Student: The target is a coiled coil domain-containing protein from Acidobacteriota, possibly just one domain of it: MFEKRKAYESNLEAQLAMWKADIDVLRAKAGRAEVSAKVQYDKTIDSLERTHAEAGQRLHSLQEAGDETWESLKTGTEKAWTELRDLFHHSRGKH

The starting design is a 65-residue minibinder: MSEVLKKLLKAKKKLLAKAEENGDEDEIYDIIDDKFVKAWKNGWDLDRLYTELKELYDDYLAENA

The two are predicted to dock like this:
């Protein structure tokens, strides 16, 4: 149980770190973009950062939870990861 | 940041940079993303996830050399 829980949490943490790096890439692109595109980049970055911060809070709560609470938090955490993943996919499709 | 996370970040960045040169960035991003989803669904240790990204990079280079 603890080994599976730890591996699961480590994978979520890794995904969160990769998404943070994606935001950094987007920010660099925004810094090089034309003025009209920069506004759209800034709005996208704000949305991603906010949702990323919320996901980080969920992961922290998951990591602190006892075993029974952990199971109840897992579904909401997975939903938050799915939503953040969809936001990153959407951000790549908009230019 | 842990050493394995540093390796994962470097591998992802290197692969996406190469894919961007070839116009494949969006496709390769989705493949990398799918590997991360598979990793947490199956409880992979992160060293295995790194191995998967390295293999993807090597295969991509061989196909696009």
């Amino acid at each position: 149980m603890f080994e599976k829980r730890k591996a699961y949490e480590s994978n979520l943490e890794a995904q969160l770190a990769m998404w943070k790096a994606d935001i950094d890439v987007l920010r660099a692109k925004a810094g090089r973009a034309e003025v009209s595109a920069k506004v759209q980049y800034d709005k996208t970055i704000d949305s991603l950062e906010r949702t990323h911060a919320e996901a980080g809070q969920r992961l922290h709560s998951l990591q602190e939870a006892g075993d029974e609470t952990w199971e109840s938090l897992k579904t909401g955490t997975e939903k938050a990861w799915t939503e953040l993943r969809d936001l990153f996919h959407h951000s790549r499709g908009k230019h | 940041m842990s050493e394995v996370l540093k390796k994962l970040l470097k591998a992802k960045k290197k692969l996406l940079a190469k894919a961007e040169e070839n116009g494949d960035e969006d496709e390769i991003y989705d493949i990398i993303d799918d590997k991360f989803v598979k990793a947490w669904k199956n409880g992979w240790d992160l060293d295995r996830l790194y191995t998967e990204l390295k293999e993807l990079y090597d295969d991509y280079l061989a196909e696009n050399a």

How does it sit?

Tutor: All structures and binding changes here are computed, not measured. The binder's Leu5, Leu8, Leu9, Phe36 and Leu46 cover a helical target patch around Ala14 and Met18. Its Trp40 lies against target Tyr8, Asn11, Leu12 and Glu78, while its Lys12 and Tyr29 reach target Asp22. Acidic residues on the binder's second helix face target Arg85, His89 and Arg92.

Student: Taking that as the baseline, are Lys12Met, Phe36Tyr and Leu46Ile together expected to keep, gain or lose binding?

Tutor: They are likely to lose binding. Met12 still touches target Met18 but has no charge to pair with Asp22. Tyr36 keeps the phenylalanine's contacts, while Ile46 lets go of target Ala14. The missing salt bridge may matter, though this step cannot separate the substitutions.

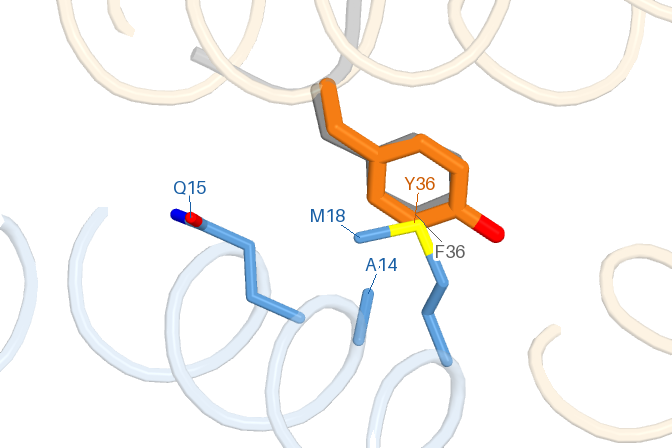
Phe36Tyr beside target Ala14, Gln15 and Met18, with the old side chain gray, the new one orange and target residues blue. The close-ups each come from a single predicted structure, whose polar contacts are dashed; the discussion ignores those that don't recur across predictions.

Student: Do Lys12Arg and Phe36Met strengthen binding?

Tutor: Yes, predicted binding strengthens, and this becomes the baseline. Arg12, on the first helix, keeps the salt bridge to target Asp22 and adds a hydrogen bond to the backbone of Met18. Flexible Met36 covers target Ala14, Gln15 and Met18 as the ring did. Binder Leu5 and Leu9 also reach target Ala17, so the gain may reflect a better overall fit.

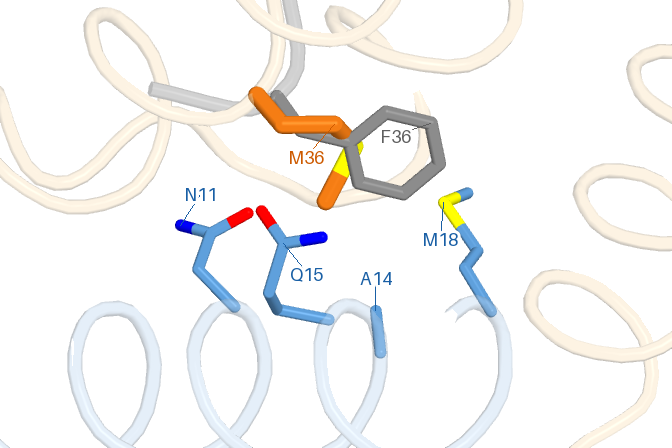
Phe36Met with target Asn11, Ala14, Gln15 and Met18.

Student: After Asp34Gln and Trp44Tyr, does binding go down?

Tutor: No, it is predicted to stay about level, so the baseline stands. Gln34 gives up the salt bridge to target Arg85, which suggests that this pairing is dispensable. In the binder's loop, Tyr44 keeps the backbone hydrogen bond to target Asn11, which needs no particular ring.

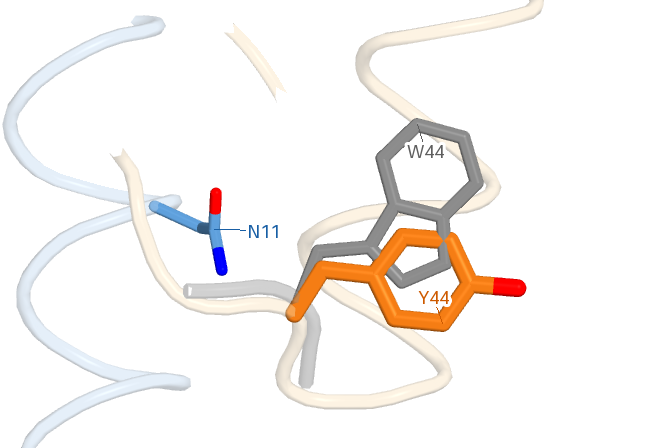
Trp44Tyr next to target Asn11.

Student: If Arg12Tyr, Asp26Glu and Tyr29Asp were made, would binding suffer?

Tutor: No, it is expected to hold roughly steady, and the baseline is unchanged. Tyr12 replaces the salt bridge with hydrogen bonds to target Asp22 and Arg92. Glu26 moves from target Arg92 to Lys94, while Asp29 leaves Asp22, pairs with Arg92 and hydrogen-bonds to His89. The new polar contacts plausibly make up for the old.

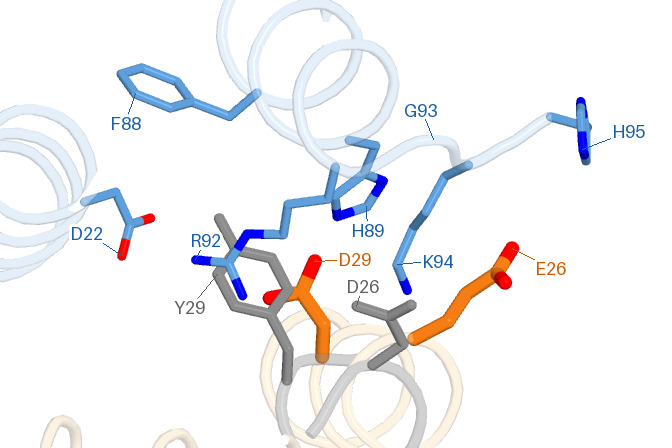
Tyr29Asp and Asp26Glu among target Asp22, His89, Arg92 and Lys94.

Student: Do Val37Thr, Trp40Ala and Trp44Met reduce binding?

Tutor: No, they increase predicted binding, and all three are carried forward. Thr37 is about the size of valine, but its hydroxyl hydrogen-bonds to target Arg85. Ala40 touches only target Asn11, giving up Tyr8, Leu12 and Glu78, and Met44 preserves the backbone bond to Asn11. Perhaps the tryptophans were too bulky for a close approach, but none of the three is tested alone.

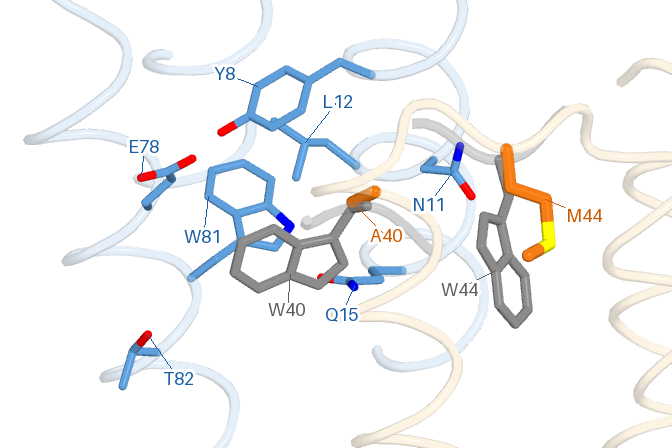
Trp40Ala and Trp44Met near target Tyr8, Asn11, Leu12 and Glu78.

Student: Before I put Asp30Thr, Ala39Ile and Asn42Asp on the order sheet, do they hurt binding?

Tutor: Yes, predicted binding suffers, so they are dropped. Asp30 has a hydrogen bond to target His89 and a salt bridge to Arg92, whereas neutral Thr30 only rests against His89. Ile39 makes a backbone hydrogen bond to target Asn11, and position 42 has no lasting contact either way. The lost charge could contribute, as could the extra bulk at 39.

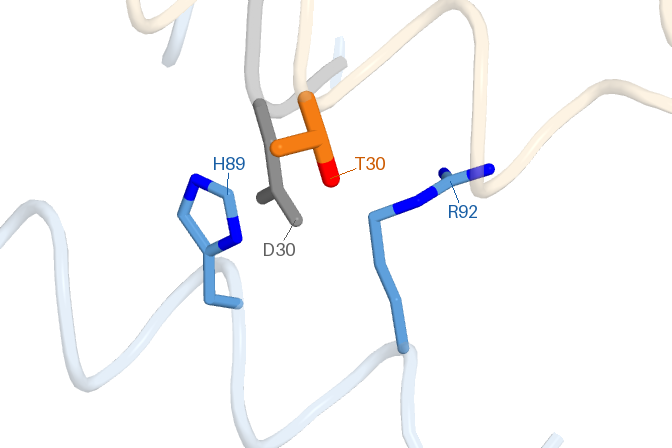
Asp30Thr beside target His89 and Arg92.

Student: What is expected from Leu5Phe, Asp34Lys and Leu46Val?

Tutor: A likely loss of binding, leaving the baseline in place. Phe5 shifts from target Ala14 and Ala17 to Glu13 and Ala14, and the shorter Val46 still meets Ser10 and Asn11. Lys34 finds no partner where aspartate grazed target Arg85. A positive charge near that arginine may be unwelcome, but the contacts give no clear cause.

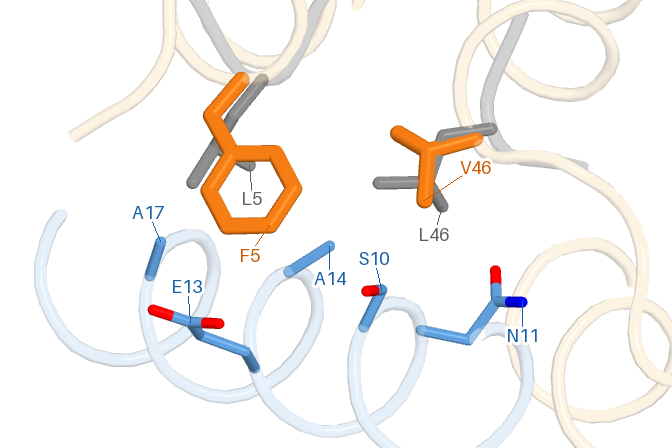
Leu5Phe and Leu46Val along target Ser10, Asn11, Glu13, Ala14 and Ala17.

Student: Do Asp33Arg, Lys41Asn and Leu53Gln make binding stronger?

Tutor: No, modelled binding gets weaker, and they are set aside. Arg33 hydrogen-bonds to target His89 but loses the aspartate's salt bridge to Arg92, bringing positive charge to an already basic patch. Position 41 stays clear of the target, and Gln53 loses a faint touch on target Met18. The charge reversal is a plausible cause, although a polar residue at 53 might also disturb the binder's own packing.

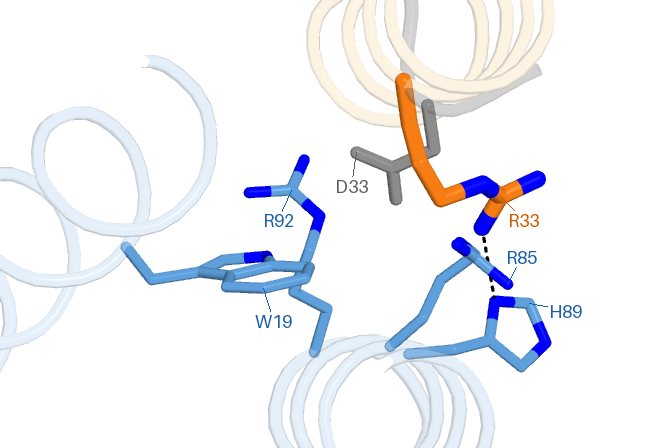
Asp33Arg with target Trp19, Arg85, His89 and Arg92.

Student: With Leu5Ile and Asn42Asp, does binding fall?

Tutor: No, it rises in the prediction, making this the new baseline. Ile5 lies on target Glu13 and Ala14 instead of Ala14 and Ala17, and Asp42 has no steady partner. Elsewhere, binder Asp33 and Asp34 form salt bridges to target Arg85, and Thr37 settles against it. The benefit may be indirect, since Phe5 touched the same residues and Asp42 also appeared in a weaker variant.

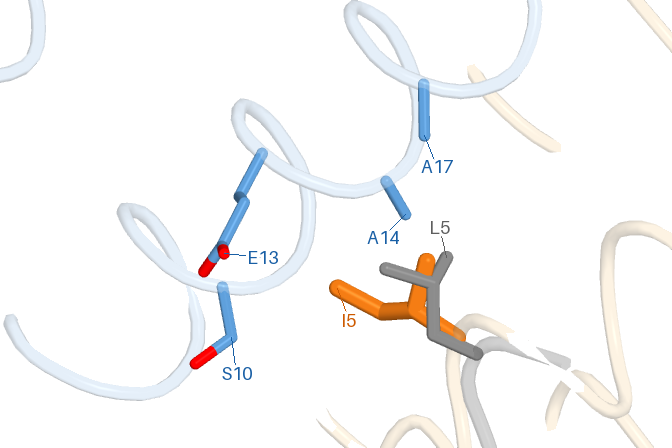
Leu5Ile beside target Ser10, Glu13, Ala14 and Ala17.

Student: Would binding suffer with Arg12Ile, Gly43Met and Met44Tyr?

Tutor: Yes, predicted binding suffers badly, and the baseline stays. The variant cannot be placed on the target reliably, so its contacts are unknown. Isoleucine cannot reproduce the arginine's bonds to target Asp22 and Met18. Gly43 sits in the loop skimming target Ala7, Tyr8 and Asn11, where a side chain might crowd the interface or strain the turn. Tyr44 was tolerated earlier, making it less suspect.

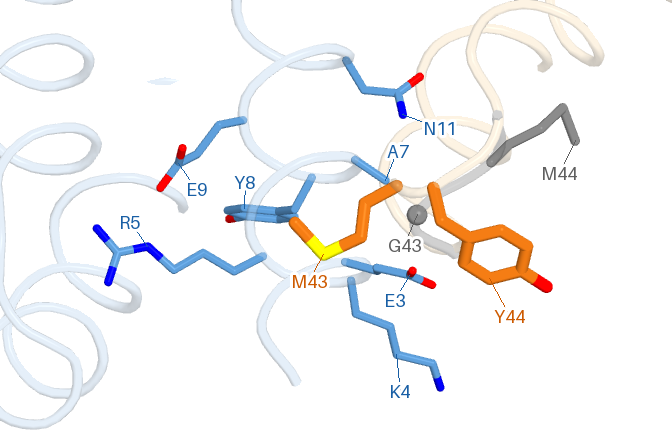
Gly43Met and Met44Tyr laid onto the baseline's pose, near target Ala7, Tyr8 and Asn11.

Student: Do Arg12Lys and Asp33Asn reduce binding?

Tutor: Yes, they reduce it in the prediction and are not kept. Lys12 retains the arginine's contacts with target Met18 and Asp22. Asn33, similar in shape to aspartate but uncharged, loses target Arg85 and only brushes Trp19. Binder Asp34 and Thr37 also lose contacts with Arg85, which points toward the missing acid without proving it.

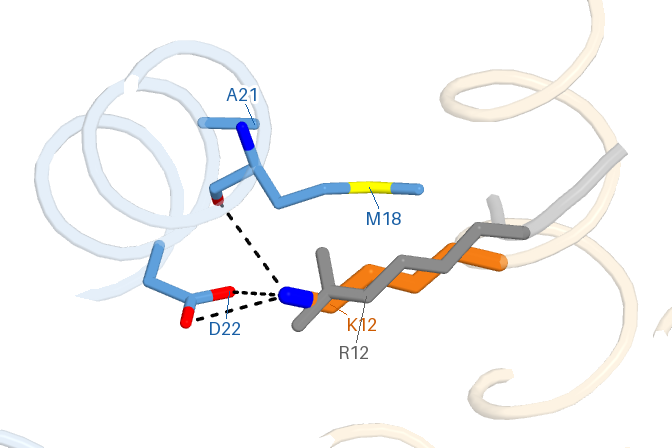
Arg12Lys with target Met18, Ala21 and Asp22.

Student: Before I order Leu8Ile with Arg12Gln, would they hurt binding?

Tutor: Yes, binding is expected to suffer, so the baseline holds. Ile8 loses the leucine's light touch on target Ala14 and Met18. Gln12 still lies against Met18, but without the bond to its backbone or the salt bridge to Asp22. Leaving that target acid with no partner from position 12 probably contributes.

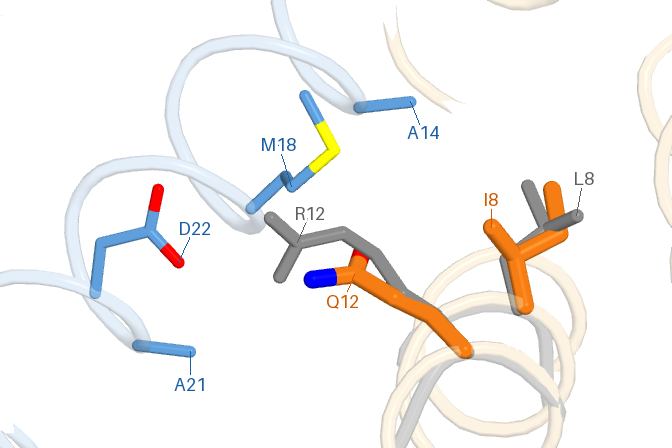
Arg12Gln and Leu8Ile near target Ala14, Met18, Ala21 and Asp22.

Student: Should Leu9Glu, Arg12Lys and Leu46Ala keep, gain or lose binding?

Tutor: They are likely to lose a great deal, and are discarded. Leu9 covers target Ala17 and Met18, whereas Glu9 leaves Met18 and brings its charge close to target Asp24. Lys12 keeps the main polar bonds. On the third helix, Ala46 barely reaches target Ser10, where leucine spans Ser10, Asn11 and Ala14. Lost hydrophobic cover and charge repulsion may add up.

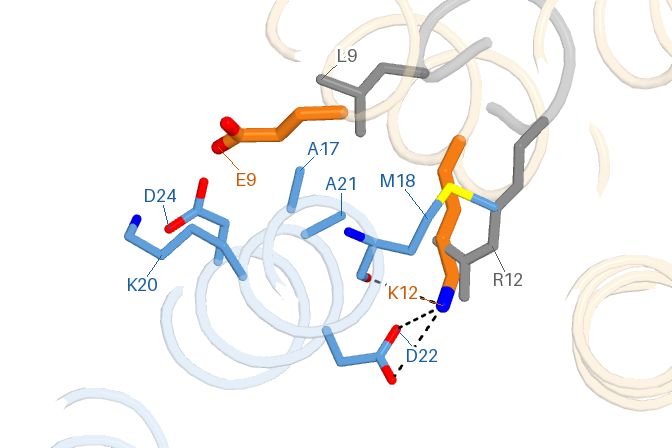
Leu9Glu and Arg12Lys among target Ala17, Met18, Lys20, Asp22 and Asp24.

Student: Is binding strengthened by Tyr29Glu, Met44Asn and Leu46Asn?

Tutor: No, predicted binding gets much weaker, and the baseline remains. Glu29 pairs with target Arg92, but puts a negative charge beside Asp22, to which tyrosine donated a hydrogen bond. Asn44 loses the backbone bond to target Asn11. Asn46 hydrogen-bonds to target Ser10 yet leaves Asn11 and Ala14. Since Asp29 was tolerated with different neighbours, an acid at 29 is probably not the whole explanation.

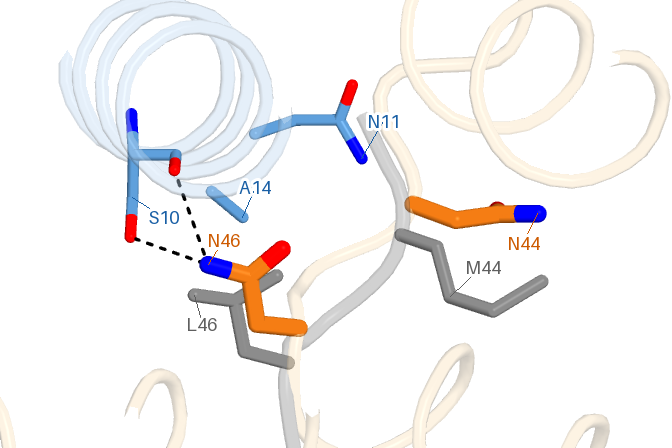
Leu46Asn and Met44Asn beside target Ser10, Asn11 and Ala14.

Student: After Leu8Pro, Tyr29Asn and Leu46Val, does binding drop?

Tutor: Yes, it drops in the prediction, so none is adopted. Pro8 only grazes target Met18, and proline tends to distort a helix. Asn29 keeps the hydrogen bond to target Asp22 but no longer lies against it, and Val46 scarcely reaches target Ser10. Thinner packing and a disturbed first helix could both play a part.

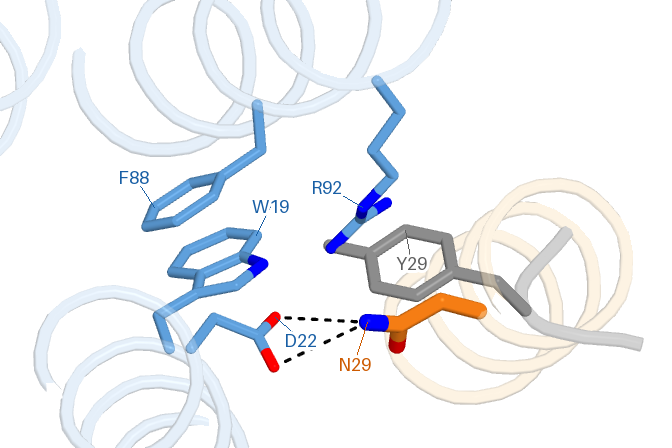
Tyr29Asn with target Trp19, Asp22, Phe88 and Arg92.

Student: If Leu8Trp and Ala40Val were made, would binding suffer?

Tutor: Yes, it is predicted to suffer greatly, and the baseline is retained. Trp8 presses on target Met18, and Val40 reaches target Tyr8, Leu12 and Gln15 as well as Asn11. Meanwhile binder Arg12 loses its bond to the Met18 backbone, Met36 loses Met18, and Leu46 loses Ala14. The larger side chains seem to gain contacts by displacing others.

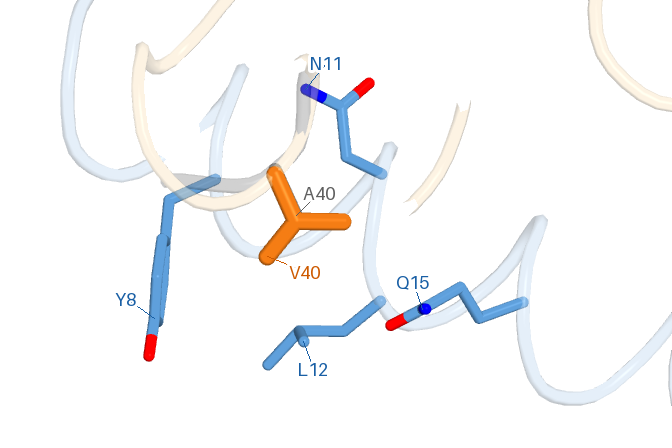
Ala40Val against target Tyr8, Asn11, Leu12 and Gln15.

Student: Do Asp30Glu and Ala39Ile reduce binding?

Tutor: Yes, they reduce predicted binding and are left out. The longer Glu30 gains a salt bridge to target Arg85 and a hydrogen bond to His89, while Ile39, like alanine, hardly touches Asn11. Binder Met36 slips off target Ala14, and Thr37 stops resting on Arg85. Both variants with Ile39 fare worse, hinting that bulk there is unhelpful, though it is never isolated.

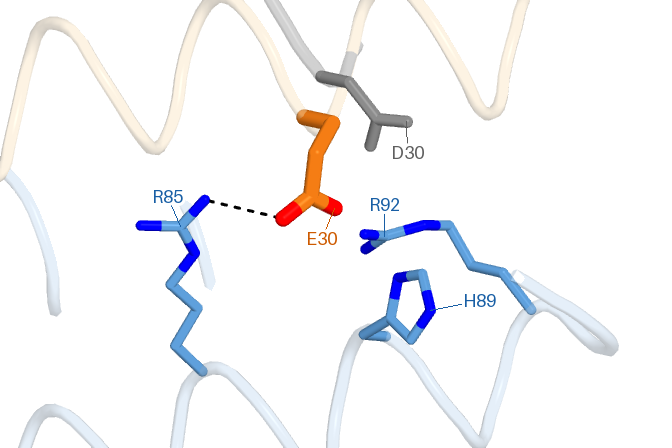
Asp30Glu near target Arg85, His89 and Arg92.

Student: Which design comes out best?

Tutor: The one combining Leu5Ile, Lys12Arg, Phe36Met, Val37Thr, Trp40Ala, Asn42Asp and Trp44Met. It is predicted to bind far better than the start, with a confidently modelled interface: MSEVIKKLLKARKKLLAKAEENGDEDEIYDIIDDKMTKAAKDGMDLDRLYTELKELYDDYLAENA

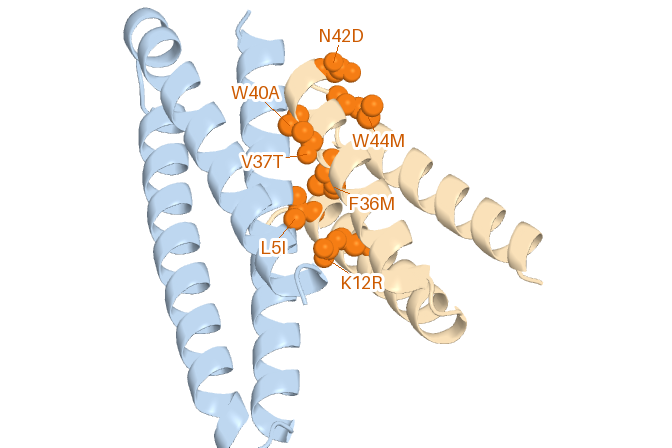
The whole final complex, with the target pale blue, the binder pale orange and side chains that differ from the start as orange spheres.

Student: So what does this target want from a binder?

Tutor: The predictions favor moderately sized hydrophobic side chains over the target's stretch from Ser10 to Met18, supplied by binder Ile5, Leu9, Met36 and Leu46. Near target Asn11, they favor small residues at binder 39, 40 and 43, and a backbone hydrogen bond from 44. Target Asp22 suits hydrogen-bond donors, here Arg12 and Tyr29. Target Arg85 and Arg92 suit acids, such as binder Asp26 and Asp33, with Thr37 adding a hydroxyl and Asp34 apparently optional.

They disfavor removing the acid at binder 33, putting charge at 9, replacing Leu46 with something smaller or polar, and adding bulk at 8 or 40. These preferences are inferred from combined substitutions, and extra contacts alone do not ensure better predicted binding.